# Mutating a minibinder against an anti-anti-sigma factor

A lone histidine stands among leucines and methionines at a largely helical site on the target, an anti-anti-sigma factor from a Magnetococcales bacterium. Every structure and binding outcome described here is a computer prediction, and none is a laboratory measurement.

Target sequence: MIKLNEQGNGSYEIVLSKSFDFENLNDFKTYLQKVTEDKAKQLSINFGQVEYIDSSALGMLMLAKHETDMSHCELRLCNVKNGHAKDVLHLVKFNQLFTIQES

Starting binder, 90 residues: MDKKEVYEMLAEFYEELWEATDEEEAIEVLKQLVDFLEENKDIVIEDLTEEEQESLEIVIEASDKGEFTDEVAVLVFRLLMKLLAAVEQQ

Computed backbone of the complex, before any changes:
């Protein structure tokens, strides 16, 4: 289950689960709406637990990118580790589209 | 269709993607978006780089062959975001 953490000072964090896939779509959209409605200054998407992502995950990240750009919210993907998720993000060239903090 | 109308329709495609409830629904919207981009190619290529124009040809060809992969879906999303951002900067 993915989680939304309010970190204070206009900063939010979405903590992803082991699998980030289509089952997370509704929760992810809900959290993203709250982040933009609260006029957040920063959103971090935490990949620390992630072992698997699918095409829905890629779509969710694209939605996040667009929505945070429109609300002038700084978006970061953090704790991206060597492994499947990092390989997929690089394959689709998301390292050119997102600010990624690797661990 | 004029440029303003094209970009208003692109914004509607984004809203449909936002409202999609599962992967199959999102893929269907993306396929419809590719058809729309093909029909209005002359208008949208003005806001695309050469690399992005090549991506547009790739997604059109893939859609015509019924080969809608994850990579194709991402390319379609990137094209949509680029075009919507271009309007916002004008």
């Amino acid at each position: 289950m993915i989680k939304l953490n309010e970190q204070g000072n206009g900063s939010y964090e979405i903590v992803l689960s082991k699998s980030f896939d289509f089952e997370n779509l509704n929760d992810f959209k809900t959290y993203l709406q709250k982040v933009t409605e609260d006029k957040a200054k920063q959103l971090s998407i935490n990949f620390g637990q992630v072992e698997y992502i699918d095409s829905s995950a890629l779509g969710m990240l694209m939605l996040a990118k667009h929505e945070t750009d429109m609300s002038h919210c700084e978006l970061r993907l953090c704790n991206v580790k060597n492994g499947h998720a990092k390989d997929v993000l690089h394959l689709v060239k998301f390292n050119q589209l997102f600010t990624i903090q690797e661990s | 269709m004029d440029k303003k109308e094209v970009y208003e329709m692109l914004a509607e495609f984004y809203e449909e993607l936002w409202e999609a409830t599962d992967e199959e629904e999102a893929i269907e919207v993306l396929k419809q978006l590719v058809d729309f981009l093909e029909e209005n190619k002359d208008i949208v290529i003005e806001d695309l780089t050469e690399e992005e124009q090549e991506s547009l040809e790739i997604v059109i060809e893939a859609s015509d062959k019924g080969e809608f992969t994850d990579e194709v879906a991402v390319l379609v999303f990137r094209l949509l975001m680029k075009l919507l951002a271009a309007v916002e900067q004008q």

The starting design has no reliable predicted binding mode. It serves as the current lead, the design that each step alters and is compared with, until a variant improves on it.

## Step 1: Valine in place of Glu88

Valine in place of Glu88, in the binder's fourth helix, is predicted to be harmful. It trades a flexible acid for a short, branched side chain that is less at home in helices. Neither version docks reliably, so contacts cannot explain the result. Glu88 stays.

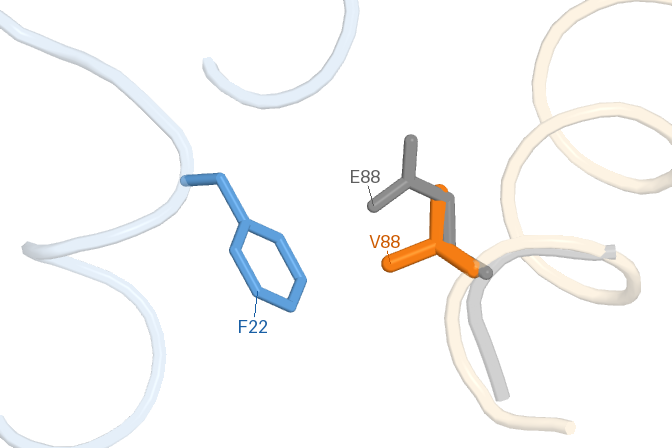
Valine in place of Glu88 near target Phe22, with the old binder laid onto the new pose; the old side chain is gray, the new one orange and the target's residues blue. In every panel, a dashed line is a polar contact in that particular model; a bond that most other predictions lack is treated as absent in the text.

## Step 2: Leucine in place of Phe77

Leucine in place of Phe77, also in the fourth helix, is predicted to be harmful. The position stays hydrophobic but loses its flat ring. With the binding mode uncertain before and after, no particular contact can be blamed, and the mutation is dropped.

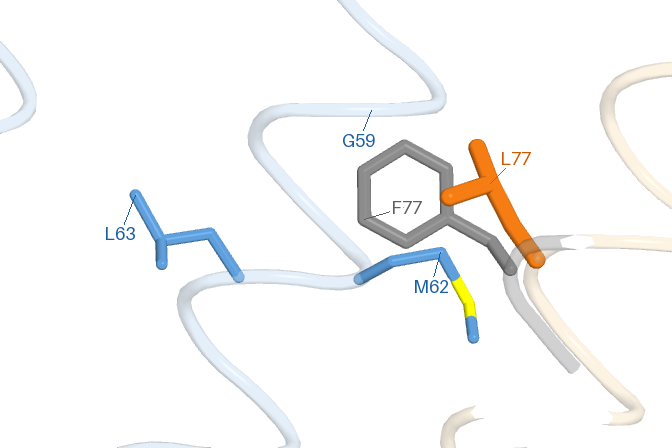
Leucine in place of Phe77, with target Gly59, Met62 and Leu63.

## Step 3: Tyrosine in place of Phe77

Tyrosine in place of Phe77 is predicted to be helpful. The binder now settles into a credible pose, with the ring against the target's Gly59 and Met62. Glycine has no side chain, so it leaves room for a ring to lie close to the helix. Phenylalanine has a ring too, which suggests that the hydroxyl matters, although no hydrogen bond appears to explain why. This variant becomes the current lead.

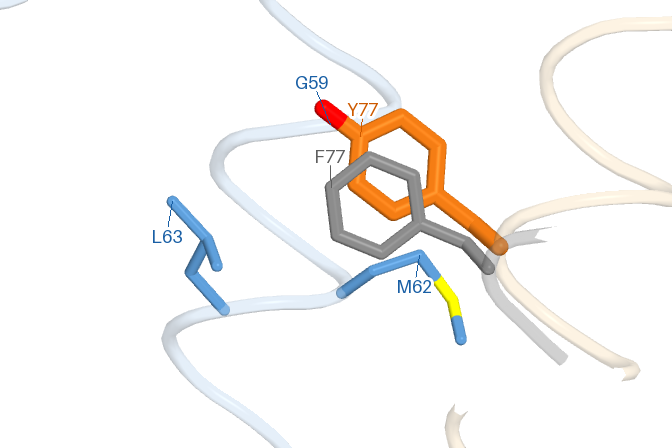
Tyrosine in place of Phe77, with target Gly59, Met62 and Leu63.

## Step 4: Arginine in place of Tyr14

In the binder's first helix, arginine in place of Tyr14 is predicted to be harmful. The tyrosine lies against the target's Leu63, His66 and Glu67 and hydrogen bonds to Glu67. Arginine could in principle pair with that acid, yet the complex loses its defined pose. A flexible, charged chain is probably a poor substitute for the ring, and Tyr14 remains.

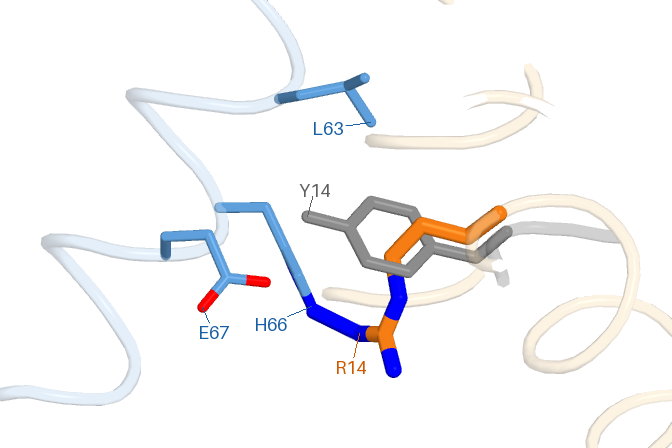
Arginine in place of Tyr14, with target Leu63, His66 and Glu67.

## Step 5: Tyrosine in place of Glu23

Tyrosine in place of Glu23, in the second helix, is predicted to be harmful. The glutamate hydrogen bonds to the target's Ser55 while sitting close to the like charge of Asp54. Tyrosine removes that repulsion, but no dependable pose survives. The ring may be too bulky for this polar loop, so Glu23 is kept.

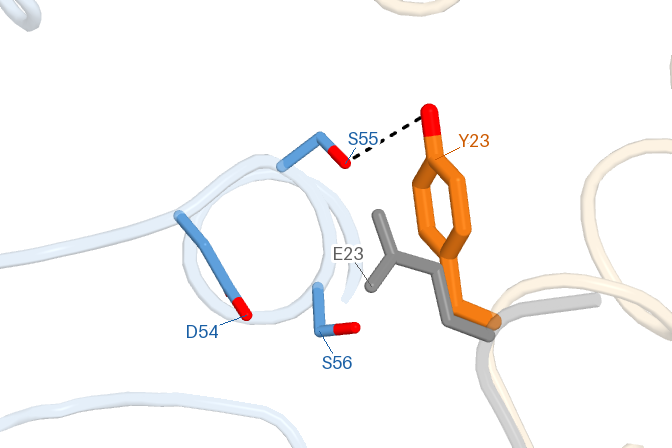
Tyrosine in place of Glu23, with target Asp54, Ser55 and Ser56.

## Step 6: Methionine in place of Ala26

Methionine in place of Ala26, one turn along the same helix, is predicted to be helpful. Alanine makes no lasting contact with the target, whereas methionine reaches its Ser56. The longer, pliable side chain probably fills vacant space without adding a charge. Met26 joins the current lead.

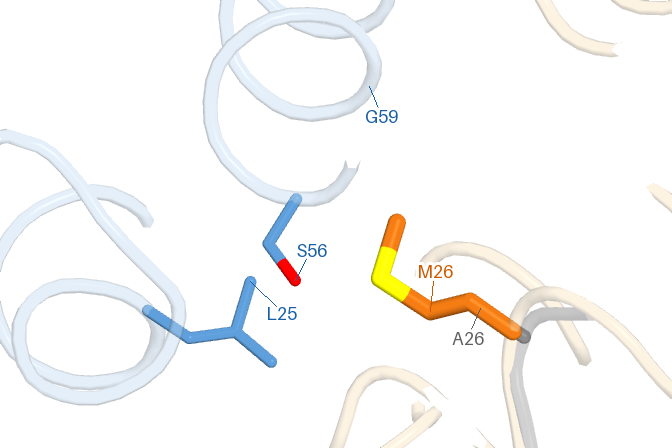
Methionine in place of Ala26, with target Leu25, Ser56 and Gly59.

## Step 7: Aspartate in place of Glu88

Aspartate in place of Glu88 is predicted to be harmless, with no gain either. Glutamate rests against the target's Met70, and aspartate, one carbon shorter, only grazes it. That contact apparently contributes little, and the current lead keeps Glu88.

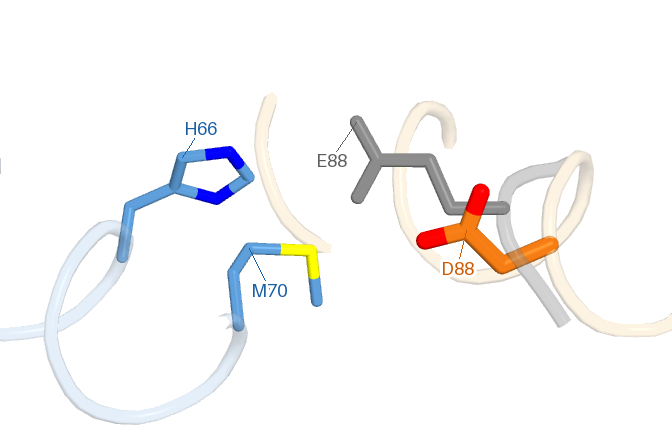
Aspartate in place of Glu88, with target His66 and Met70.

## Step 8: Proline in place of Ala20

In the loop after the binder's first helix, proline in place of Ala20 is predicted to be helpful. Alanine's backbone hydrogen bond to the target's Lys29 gives way to packing of the proline ring on the target's Phe22 and Leu25.

The neighbors shift too. Binder Trp18 gives up contacts with the target's Gln33 and Glu67 and a backbone hydrogen bond to Lys29, and gains Leu25 and Phe28. Binder Glu23 adds a hydrogen bond to the backbone of target Ser55. Proline may stiffen the loop in a shape that brings nonpolar surfaces together. It is carried forward.

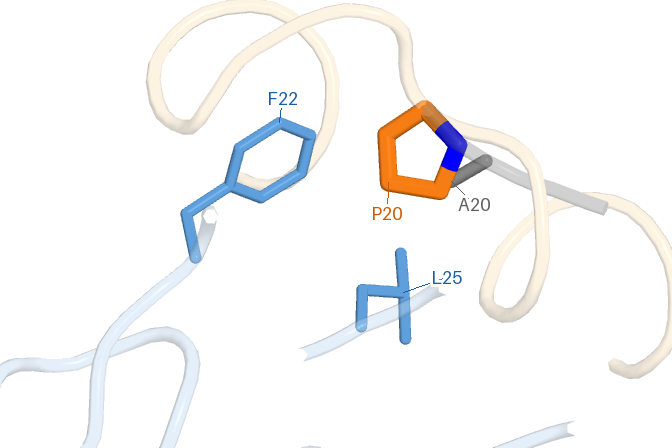
Proline in place of Ala20, with target Phe22 and Leu25.

## Step 9: Glycine in place of Ala62

Glycine in place of Ala62, in the binder's third helix, is predicted to be harmless. Neither residue holds a contact with the target. Elsewhere, binder Met26 gains target Phe22, Pro20 loses target Leu25, and Glu23 moves away from target Asp54 and the Ser55 backbone. These shifts bring no net benefit, so Ala62 stays.

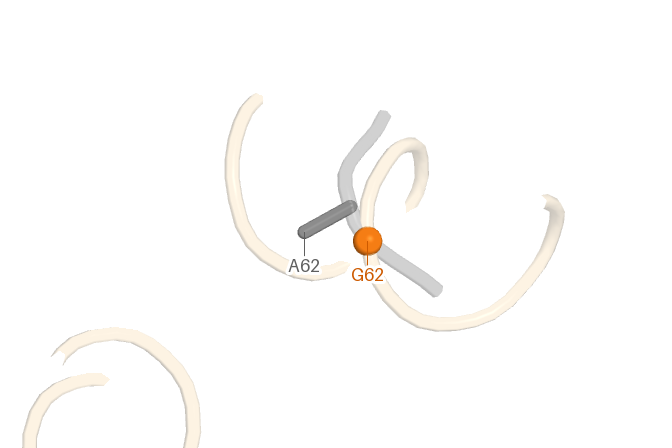
Glycine in place of Ala62, with no target residue close enough to draw.

## Step 10: Serine in place of Asp22

Serine in place of the binder's loop residue Asp22 is predicted to be helpful. Both side chains merely brush the target's Phe22, so the contacts do not explain the gain. Removing a charge beside a hydrophobic ring is one possible reason. The current lead takes Ser22.

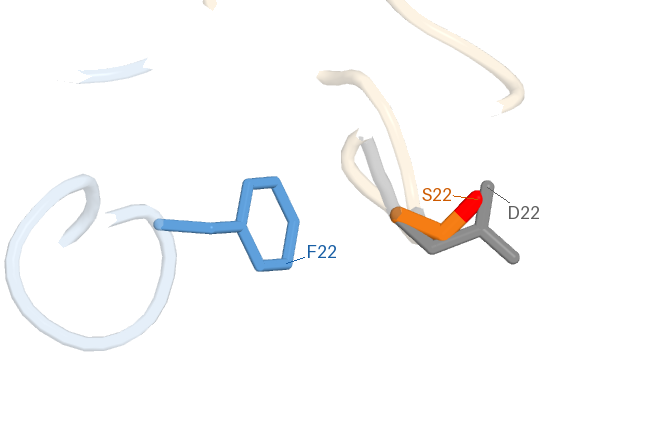
Serine in place of binder Asp22, with target Phe22.

## Step 11: Proline in place of Trp18, leucine in place of Glu71

Together, proline in place of Trp18 and leucine in place of Glu71 are predicted to be very harmful. Trp18, in the first helix, spans the target's Leu25, Phe28, Lys29, Leu32 and Leu63, while Glu71, in the fourth, skims its Leu91 and Val92. The variant has no reliable pose. Losing the broad indole ring to a helix-breaking residue is the likelier cause, but the mutations are not tested separately. Both are discarded.

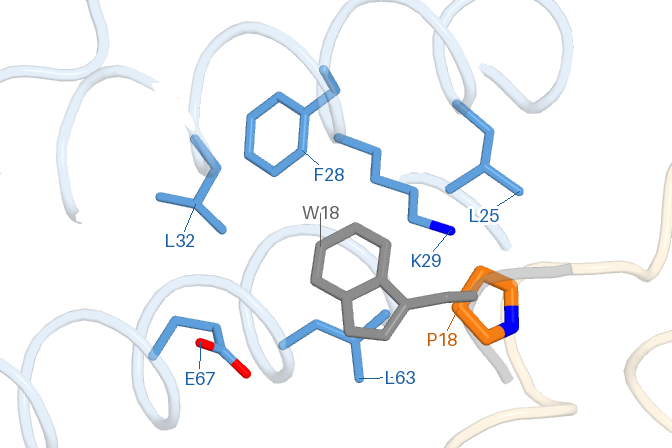
Proline in place of Trp18, with the variant laid onto the earlier design's pose beside target Leu25, Phe28, Lys29, Leu32, Leu63 and Glu67.

## Step 12: Leucine in place of Tyr14

Leucine in place of Tyr14 is predicted to be very harmful. Of the tyrosine's target partners, only His66 remains: the Leu63 and Glu67 contacts disappear, hydrogen bond included. Binder Glu23 also loses its bond to the backbone of target Ser55. Taken with the arginine result, this suggests that the position needs both a ring and a polar tip. Tyr14 stays.

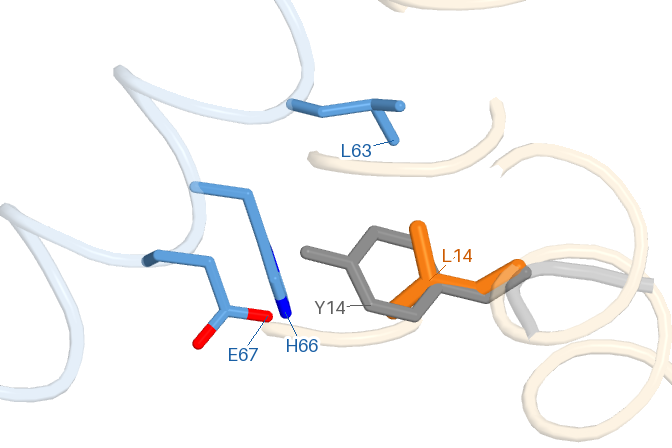
Leucine in place of Tyr14, with target Leu63, His66 and Glu67.

## Step 13: Isoleucine in place of Val29, asparagine in place of Met81

The pairing of isoleucine in place of Val29 with asparagine in place of Met81 is predicted to be helpful. Binder position 29, in the second helix, has no persistent target contact either way. In the fourth helix, Met81 leans on the target's Met62, Leu63 and His66; asparagine keeps His66 and hydrogen bonds to the Met62 backbone. That bond could fix the helix more precisely, or isoleucine could improve the binder's own packing. The credit cannot be divided, and both enter the current lead.

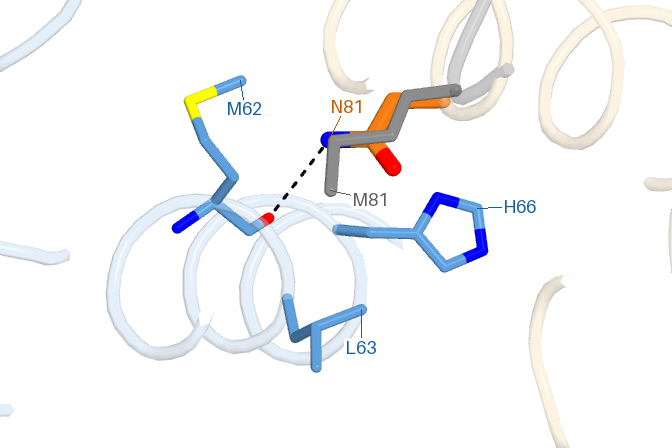
Asparagine in place of Met81, with target Met62, Leu63 and His66.

## Step 14: Aspartate in place of Trp18, lysine in place of Glu88

Aspartate in place of Trp18, combined with lysine in place of Glu88, is predicted to be very harmful. Before the change, Trp18 covers the patch around target Phe28 and Glu88 touches target Met70; afterward, the binder has no settled placement. A small acid is a poor match for that mostly oily patch, though the charge reversal at position 88 may contribute. Neither mutation is kept.

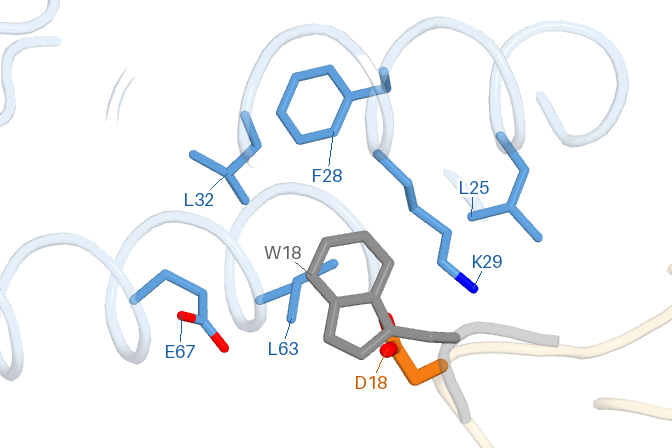
Aspartate in place of Trp18, with target Leu25, Phe28, Lys29, Leu32, Leu63 and Glu67.

## Step 15: Glutamine in place of Glu71, isoleucine in place of Ala73

In the fourth helix, glutamine in place of Glu71 and isoleucine in place of Ala73 are jointly predicted to be helpful. Glutamine settles against the target's Leu91, which glutamate hardly reaches, plausibly because a neutral amide is easier to bury. Isoleucine just meets target Ser55, where alanine makes no steady contact. Binder Glu23 loses its hydrogen bonds to Ser55, so those appear dispensable here. Either mutation could account for the gain, and both are adopted.

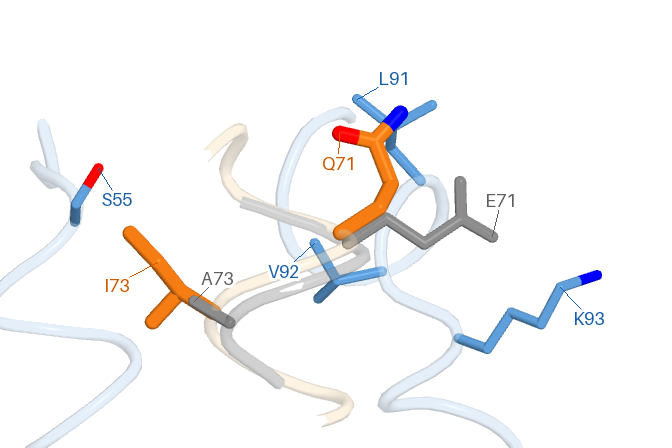
Glutamine in place of Glu71 and isoleucine in place of Ala73, with target Ser55, Leu91, Val92 and Lys93.

## Step 16: Aspartate in place of Glu23, lysine in place of Met26

Aspartate in place of Glu23, along with lysine in place of Met26, is predicted to be very harmful. Aspartate hydrogen bonds to the target's Ser56 but remains near the like charge of Asp54. Lysine exchanges methionine's packing on target Ser55 and Ser56 for a hydrogen bond to Ser55, and binder Asp70 loses its own bond to that serine. The new bonds may not repay the lost packing and the cost of taking charged groups out of water. Neither mutation can be singled out, and both are dropped.

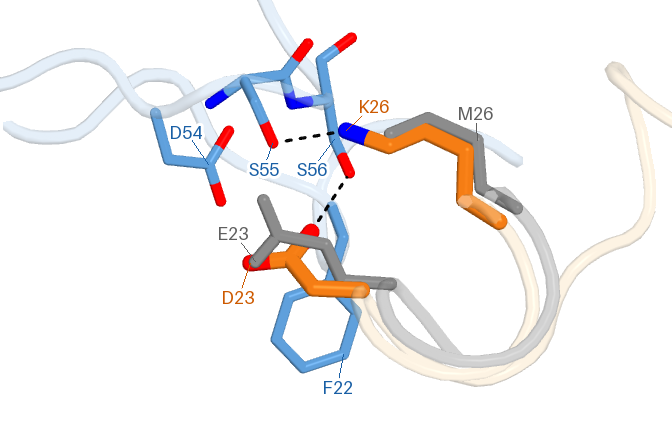
Aspartate in place of Glu23 and lysine in place of Met26, with target Phe22, Asp54, Ser55 and Ser56.

## Step 17: Methionine in place of Glu16, alanine in place of Arg78

Methionine in place of Glu16 and alanine in place of Arg78 are predicted to be harmless as a pair. Position 16, in the first helix, stays clear of the target. Arg78, in the fourth, lies along the target's Met62 and Leu97, while alanine retains only a faint touch on Met62. Either that packing matters little or the methionine offsets its loss. The current lead is unchanged.

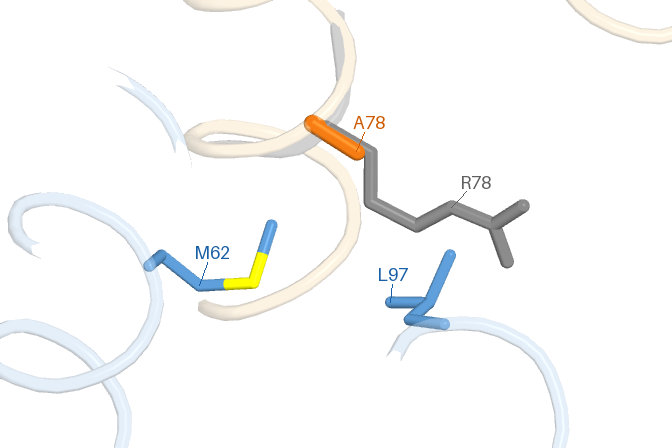
Alanine in place of Arg78, with target Met62 and Leu97.

## The final design

The best design comes from step 15 and carries Pro20, Ser22, Met26, Ile29, Gln71, Ile73, Tyr77 and Asn81. It is predicted to bind far better than the starting design, with a confidently modelled interface.

Final sequence: MDKKEVYEMLAEFYEELWEPTSEEEMIEILKQLVDFLEENKDIVIEDLTEEEQESLEIVIEASDKGEFTDQVIVLVYRLLNKLLAAVEQQ

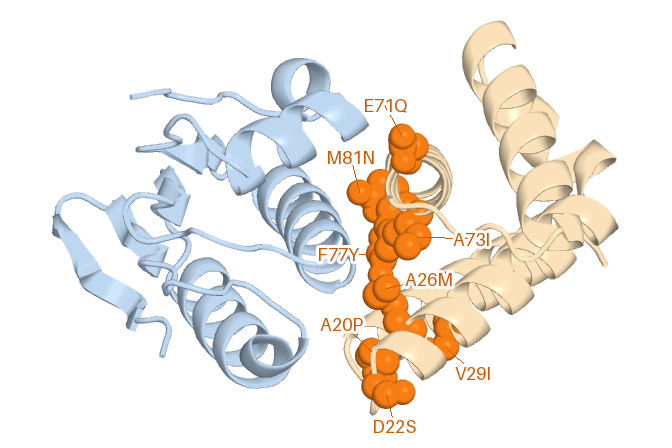
The whole final complex, with the target pale blue, the binder pale orange and the side chains that differ from the start as orange spheres.

## What the predictions favor

The predictions favor three aromatic anchors on the binder: Trp18 across the target's Leu25, Phe28, Lys29, Leu32 and Leu63; Tyr14 against its His66, with hydrogen bonds to Glu67 and the Leu63 backbone; and Tyr77 over its Gly59, Met62 and Leu63.

Around these, uncharged side chains do well: proline at binder position 20 against target Phe22 and Leu25, serine at 22, and methionine at 26 against the target's two serines. Amides at 71 and 81 also fit, though each arrives with a second mutation. In the final model, binder Val74 meets target Leu58, Val92 and Phe94, Asp70 hydrogen bonds to target Ser55, and Glu19 forms a salt bridge with target Lys29; none of these three is tested by mutation.

The predictions argue against replacing either tyrosine with a non-aromatic residue or putting a bulky ring at position 23. On the evidence of paired mutations, they also discourage removing Trp18 or trading the packing of Met26 for a charged hydrogen bond.